Biochemist: Greasy side chains, charges and backbone groups that need hydrogen bonds all share this site. How does a binder satisfy them together?

Structural biologist: Here a nanobody attempts it against ribosome-binding factor A from Candidatus Doudnabacteria. Every structure and binding effect we discuss is computed, not measured.

Biochemist: The target is: MSRRTEKVASLIQHEVGEFIIKLELPALTTISKVEITPDLKWGKLWVTVMGDDKEQKEVLSILGENLPELQRSLNQKLEMKFVPRIKFVLDHGEEYAAKINELLRKAHESR

The starting nanobody, numbered sequentially, is: QVQLQESGGGVVGPGGSLRLACAFSGRTSEIDEYAWFRQTPGEERDFVAAIVTRDGSISYGDFVEGRFTITRDNAKNTVNLQMNFLKPEDTADYYCAAEIDFSEGVIIIYWGQGTQVTVSS

Computed backbone of the complex, before any changes:
Amino acid sequence: MSRRTEKVASLIQHEVGEFIIKLELPALTTISKVEITPDLKWGKLWVTVMGDDKEQKEVLSILGENLPELQRSLNQKLEMKFVPRIKFVLDHGEEYAAKINELLRKAHESR
Amino acid sequence: QVQLQESGGGVVGPGGSLRLACAFSGRTSEIDEYAWFRQTPGEERDFVAAIVTRDGSISYGDFVEGRFTITRDNAKNTVNLQMNFLKPEDTADYYCAAEIDFSEGVIIIYWGQGTQVTVSS
């Protein structure tokens, strides 16, 4: 990722983080990574949702309903000629959750 | 709702070949794209290859350089990755993934558990 795309990614991560807090989502939701295409047309926002299947779907529905407002806010707040079009990507896998729990358990055991 | 299971990993010498397979089950009719990624410890997952279900479009990560081929077998509900001319830097855990469009601008990705590929000199 170039220096230009890294700066754009950082700005977007900050703005989206604030936006997510204001939504008061029903489950803990964080942005783990922002990927911007080199031409600055698209941005993927990788999200982690700490909840059951029902809560995760509720979060995704709320994110989707509010995505147009977020995009408009980004377009207004960023000092750029071109602002990437944003997509949310949920990493949904039992393997991921199990891996995180195993890492936490191992950290406790090793002190 | 979608389950993925990789197989075919192992140990091979430089220049060797391996064929990875990903079997998927559940609500497979909703899947919009299949992909392979790889990951080394302490690094982010790298895109390897993808195939779009609607039109069969294929893409590869830059490091593949024509050495890998992704194929889909609808009858068997599998996606395969043929890996040729393997190099030590190809050593990684390989994950298959399935993408589902949840709504406009919101995507869910399901992951398999991974299969280890080791290329030792």

Where do they meet?

Structural biologist: Mainly through the binder's CDR3 loop, which pairs backbone to backbone with target F88, L90 and H92 and rests against the helix bearing target L60.

Biochemist: Take binder replacements V52K and I107S. V52, in CDR2, has no steady contact; I107, in CDR3, hydrogen-bonds to the target strand and lies against target V89. Is this variant predicted to bind less well?

Structural biologist: No, it is predicted to bind better, so both are kept. S107 retains the backbone bonds but loses V89, while K52 finds no partner. The contacts don't explain the gain.

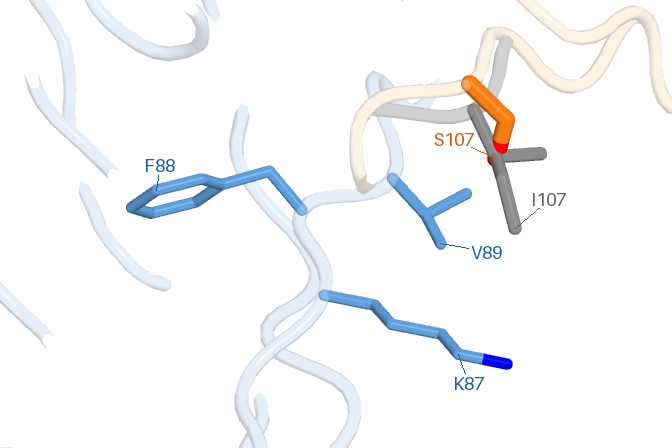
I107S beside target K87, F88 and V89, with the old side chain gray, the new orange and target residues blue. Here and below, any dashes link polar atoms that lie close in one sampled model; the text goes by what most predictions agree on, which may be fewer bonds.

Biochemist: In CDR3, G105 bonds to target F88's backbone, and I108 touches target L60 and L90. Do G105W and I108E enhance predicted binding?

Structural biologist: No, it is essentially unaltered, so neither stays. W105 reaches target L67, P68 and R85; E108 adds a salt bridge to target K57 and a hydrogen bond to H92. Binder F102 loses K57, however, so gains and losses may cancel.

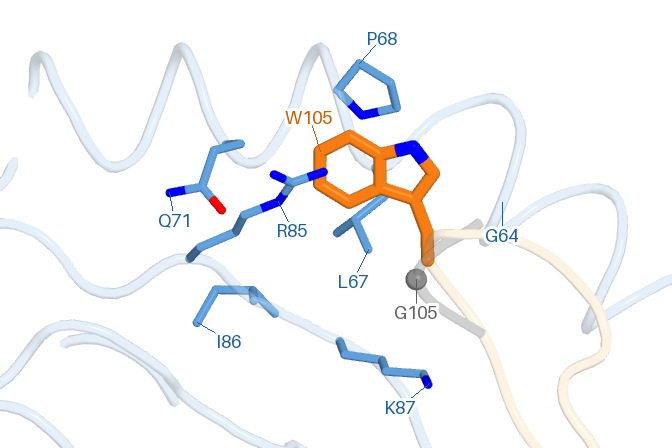
G105W near target L67, P68 and R85.

Biochemist: D32 in CDR1 and T53 in CDR2 have no steady contacts. With D32L and T53S, is the binder expected to hold on as well?

Structural biologist: Yes, about as well, and the best design so far stands. Neither new residue engages the target, and losing binder E44's salt bridge to target K33 apparently costs little.

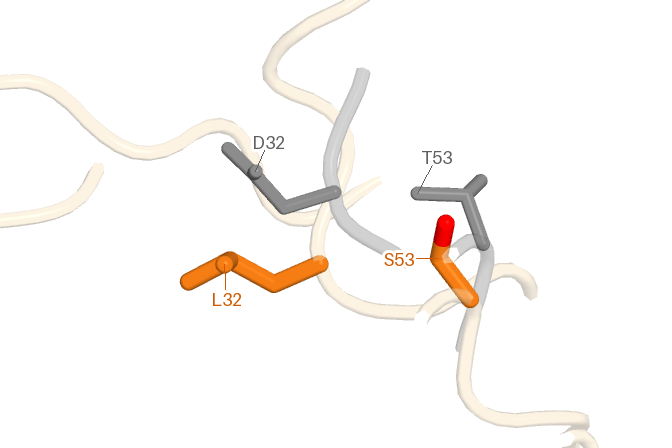
D32L and T53S, with no target residue close enough to draw.

Biochemist: Back in CDR3, E99 grazes target K44 and V89, and S103 grazes target G64. Would one anticipate poorer predicted binding from E99D with S103D?

Structural biologist: Yes, far poorer, with no reliable pose. Aspartate at 99 may be too short for K44, or the new charge at 103 may be unwelcome beside the helix.

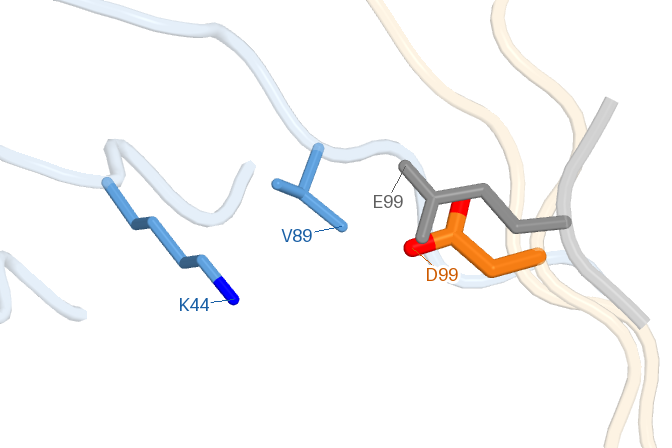
E99D near target K44 and V89.

Biochemist: F102 rests on target K57, L60 and S61, and G105 bonds to the strand. Does F102L with G105S improve modelled binding?

Structural biologist: No, it drops sharply, and no convincing complex emerges. Leucine may cover the helix less well than a flat ring, though serine could also disturb the loop.

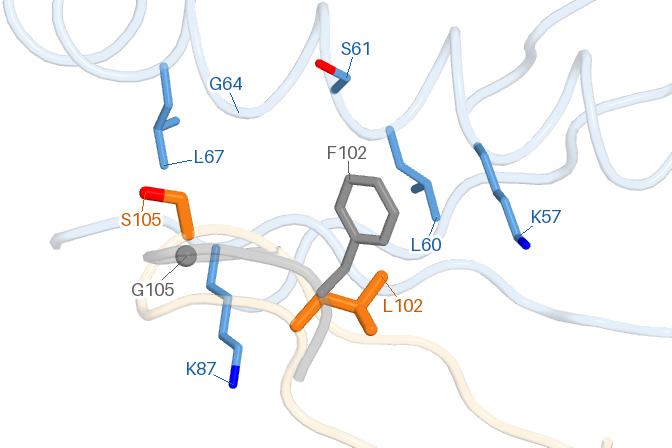
F102L and G105S near target K57, L60, S61 and L67.

Biochemist: With G105Y and I108L, changing that glycine and the isoleucine against target L60 and L90, is the predicted grip preserved?

Structural biologist: No, it is far weaker, and the placement is uncertain. An earlier variant tolerates tryptophan at 105, so bulk alone is an unlikely cause. Leucine's different branching may suit 108 poorly.

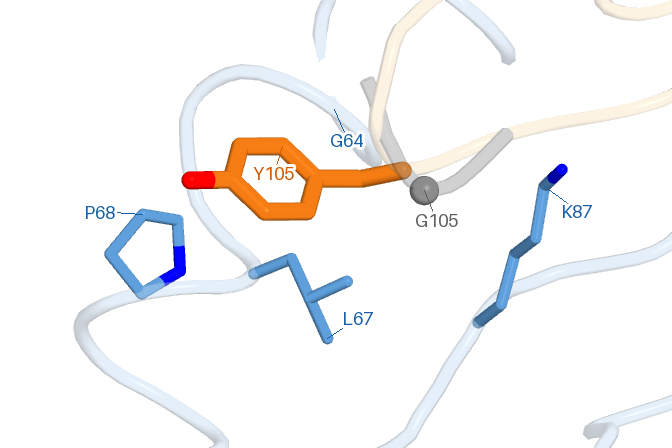
G105Y near target G64, L67, P68 and K87.

Biochemist: I109 touches target W46, V89 and D91 and bonds to the backbone of L90 and H92; E99 lies near target K44. Is E99K with I109Y expected to bind less well?

Structural biologist: Yes, much less well by prediction, with no trustworthy pose. Lysine could repel K44, and tyrosine could crowd W46.

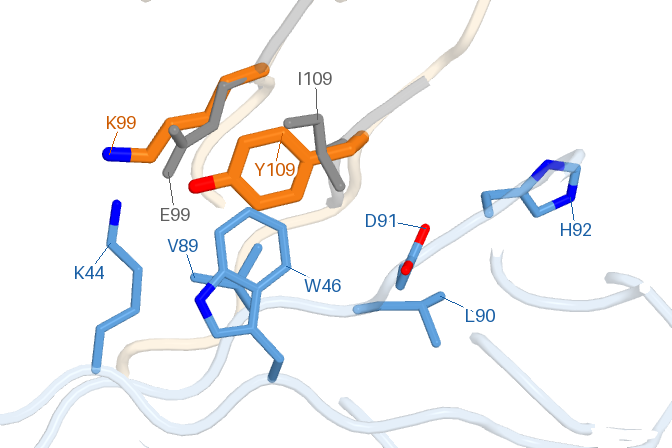
E99K and I109Y laid onto the earlier pose, near target K44, W46 and V89.

Biochemist: Do G105K and I109T, at those two strand-pairing positions, strengthen computed binding?

Structural biologist: No, it is diminished. K105 reaches target G64, L67 and P68, but T109 keeps only W46 and its backbone bonds. Small, polar threonine probably covers that surface less well.

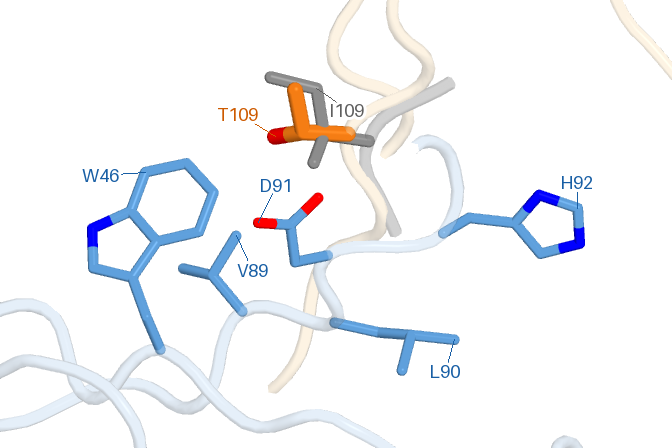
I109T near target W46, V89 and D91.

Biochemist: S107 makes backbone bonds to target F88 and L90, and Y110 leans on target H92. Is the S107W, Y110T variant expected to hold on as well?

Structural biologist: No, far less well, and it finds no dependable pose. Tryptophan may crowd the strand, while threonine gives up the ring against H92.

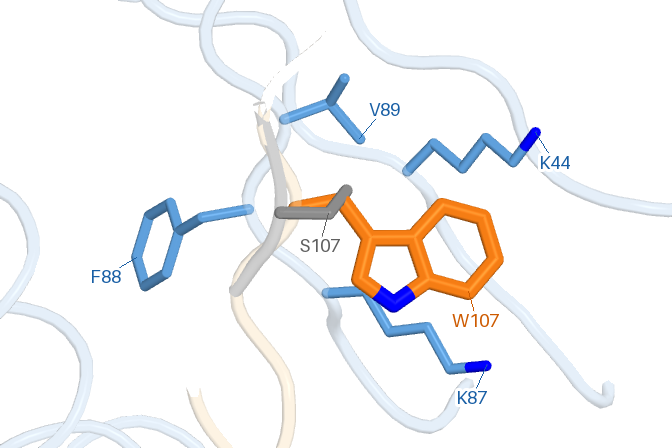
S107W near target K44, K87 and V89.

Biochemist: Would one anticipate a loss from the milder S107N and I108V, where serine pairs with the strand and isoleucine spans target L60 and L90?

Structural biologist: Yes, weaker binding is predicted. N107 adds contact with target V89, but V108 no longer reaches L60. The missing carbon plausibly loosens the hydrophobic packing.

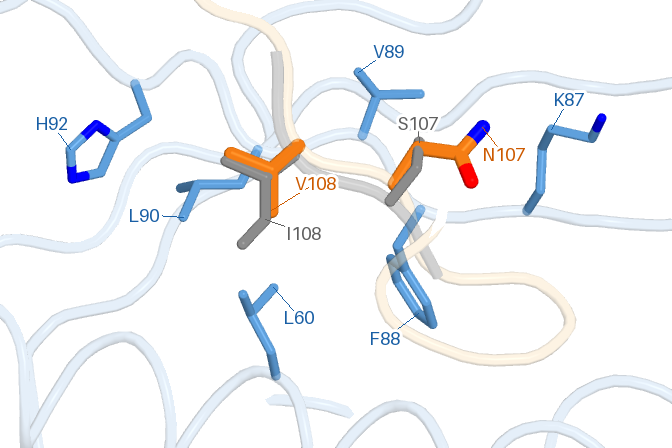
S107N and I108V near target L60, V89 and L90.

Biochemist: Neither D32 nor CDR3's D101 steadily touches the target. Is predicted binding enhanced by D32L with D101E?

Structural biologist: Yes, and both are carried forward. The pose shifts and binder E44's salt bridge disappears, but neither new residue gains a steady contact, so the cause is unclear. D32L's earlier neutral showing hints at D101E without isolating it.

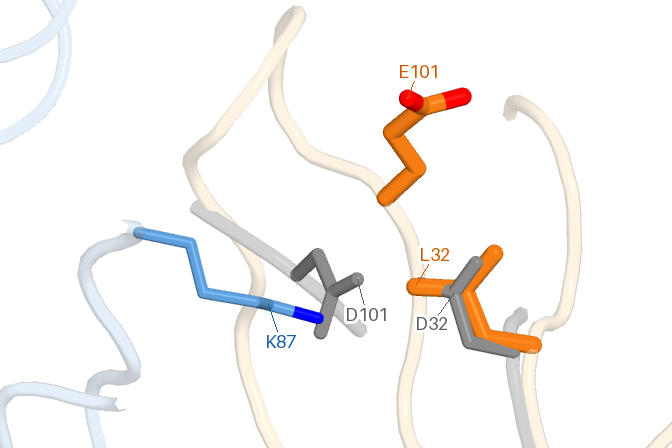
D101E and D32L with target K87, the old binder laid onto the new pose.

Biochemist: E30 in CDR1 and I58 in CDR2 also lack steady contacts. Does the modelled grip survive E30A and I58T intact?

Structural biologist: No, it weakens. The pose moves, yet neither residue engages the target, so contacts offer no explanation.

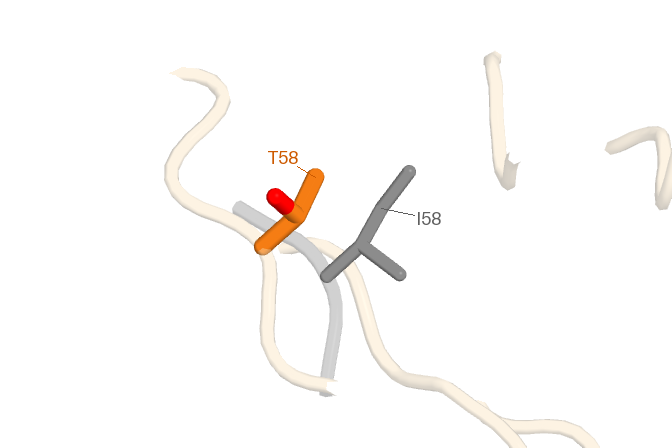
I58T, with no target residue close enough to draw.

Biochemist: Returning to strand-paired S107 and to I108, against target L60 and L90, is weaker binding predicted for S107L with I108T?

Structural biologist: Yes, far weaker. In a shifted pose, L107 touches target V89, but T108 only brushes both leucines. As with valine, lost hydrophobic packing at 108 is a likely contributor.

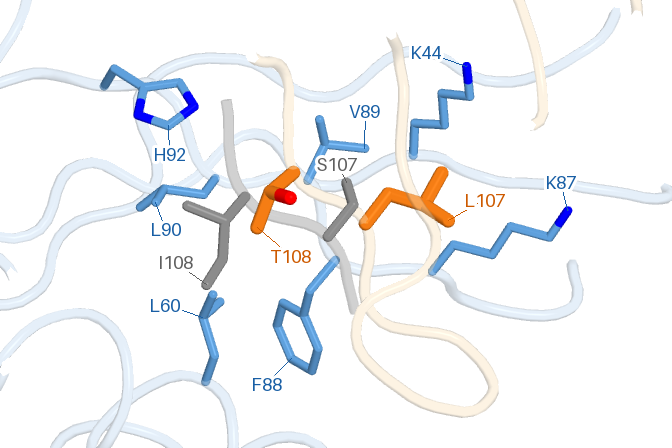
S107L and I108T near target L60, V89 and L90.

Biochemist: G105 and S107 contribute only backbone bonds. Do G105L and S107Y raise predicted affinity?

Structural biologist: No, they lower it. The pose shifts, L105 meets target W42, L67, R85 and K87, and Y107 meets K87 and V89. Those extra contacts may come at the price of a poorer overall fit.

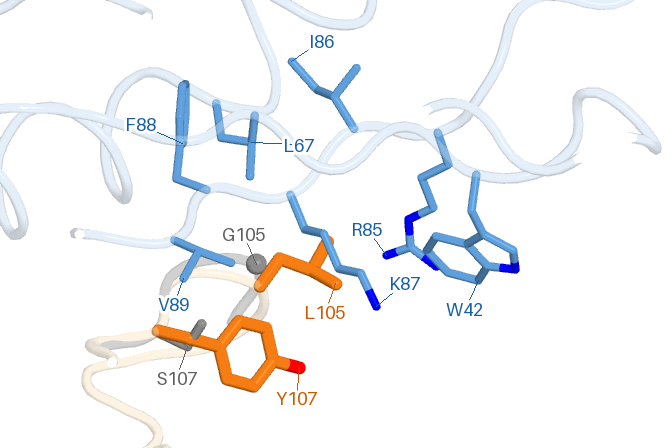
G105L and S107Y near target W42, L67, K87 and V89.

Biochemist: F102 covers the target helix and Y110 touches target H92. With F102L and Y110P, is the hold expected to be as good?

Structural biologist: No, far worse, without a credible pose. Both rings go, and proline may distort the neighboring strand pairing. Both F102L variants fare badly, though neither isolates it.

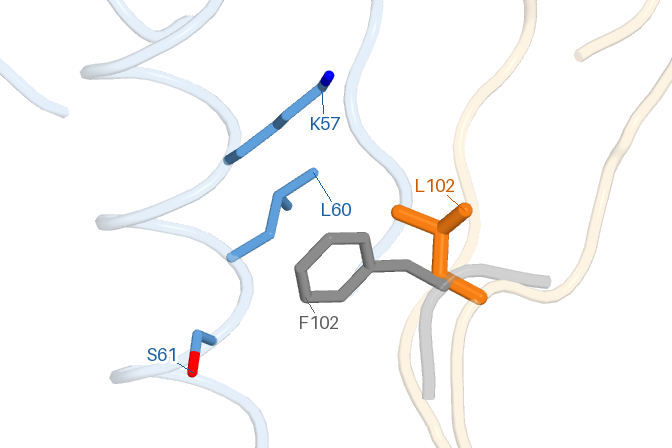
F102L near target K57, L60 and S61.

Biochemist: E101 has no steady contact, and E104 just brushes target L67. Would one anticipate a drop in modelled binding with E101P and E104R?

Structural biologist: Yes, a drop is predicted. Their contacts hardly change, though the pose shifts and binder E33 gains a salt bridge with target K44. Proline may constrain CDR3 awkwardly, or the charge reversal may hurt.

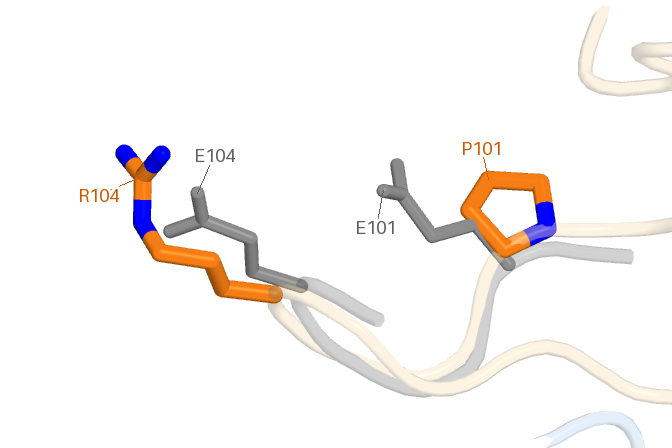
E104R and E101P, with no target residue close enough to draw.

Biochemist: S103 grazes target G64, while I109 now touches target W46 and V89. Is computed binding enhanced by S103V with I109L?

Structural biologist: Yes, enhanced, and both stay. In a shifted pose, V103 still only grazes G64, while L109 keeps W46 and its backbone bonds and trades V89 for D91. Leucine may fit better there, but valine could share the credit.

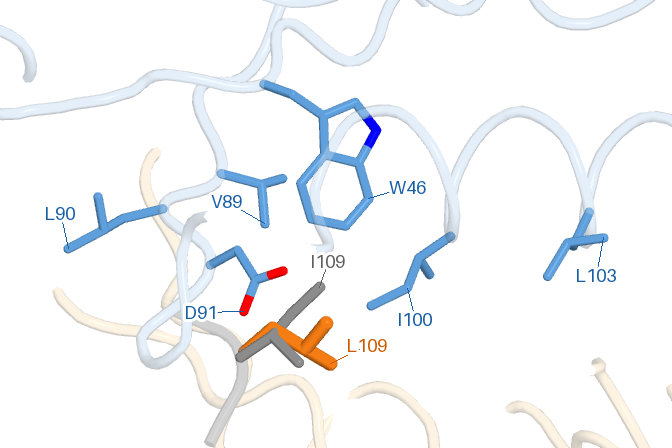
I109L near target W46, V89, L90 and D91.

Biochemist: Which design comes out best overall?

Structural biologist: That one, carrying D32L, V52K, D101E, S103V, I107S and I109L. It is predicted to bind far better than the start, with moderate confidence in the interface. Its sequence is: QVQLQESGGGVVGPGGSLRLACAFSGRTSEILEYAWFRQTPGEERDFVAAIKTRDGSISYGDFVEGRFTITRDNAKNTVNLQMNFLKPEDTADYYCAAEIEFVEGVSILYWGQGTQVTVSS

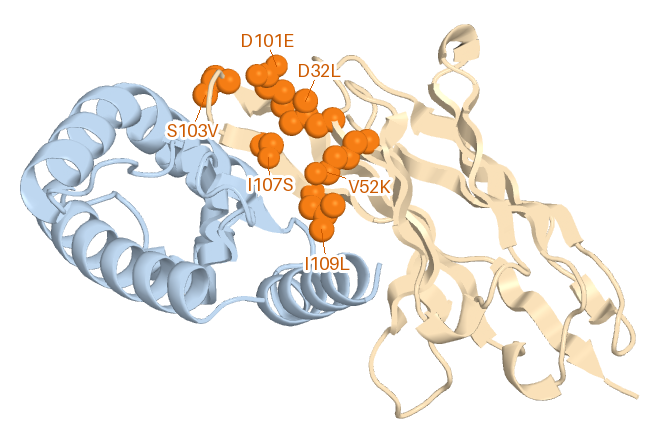
The final complex, target pale blue and binder pale orange, with side chains that differ from the start as orange spheres.

Biochemist: So what does this target want?

Structural biologist: The predictions favor a CDR3 whose positions 105, 107 and 109 pair with the backbone of target F88, L90 and H92. Around that, they favor phenylalanine at 102 against the helix, valine at 106 against target L60 and F88, isoleucine at 108 spanning L60 and L90, and leucine at 109 against W46. Binder E99 forms a salt bridge with target K44, Y110 covers H92, and framework W111 hydrogen-bonds to D91.

They disfavor shortening 108, putting threonine or tyrosine at 109, and removing the rings at 102 and 110. Small residues suffice at 105 and 107, where added contacts bring no predicted gain. Since replacements come in pairs, each single-position preference remains an inference.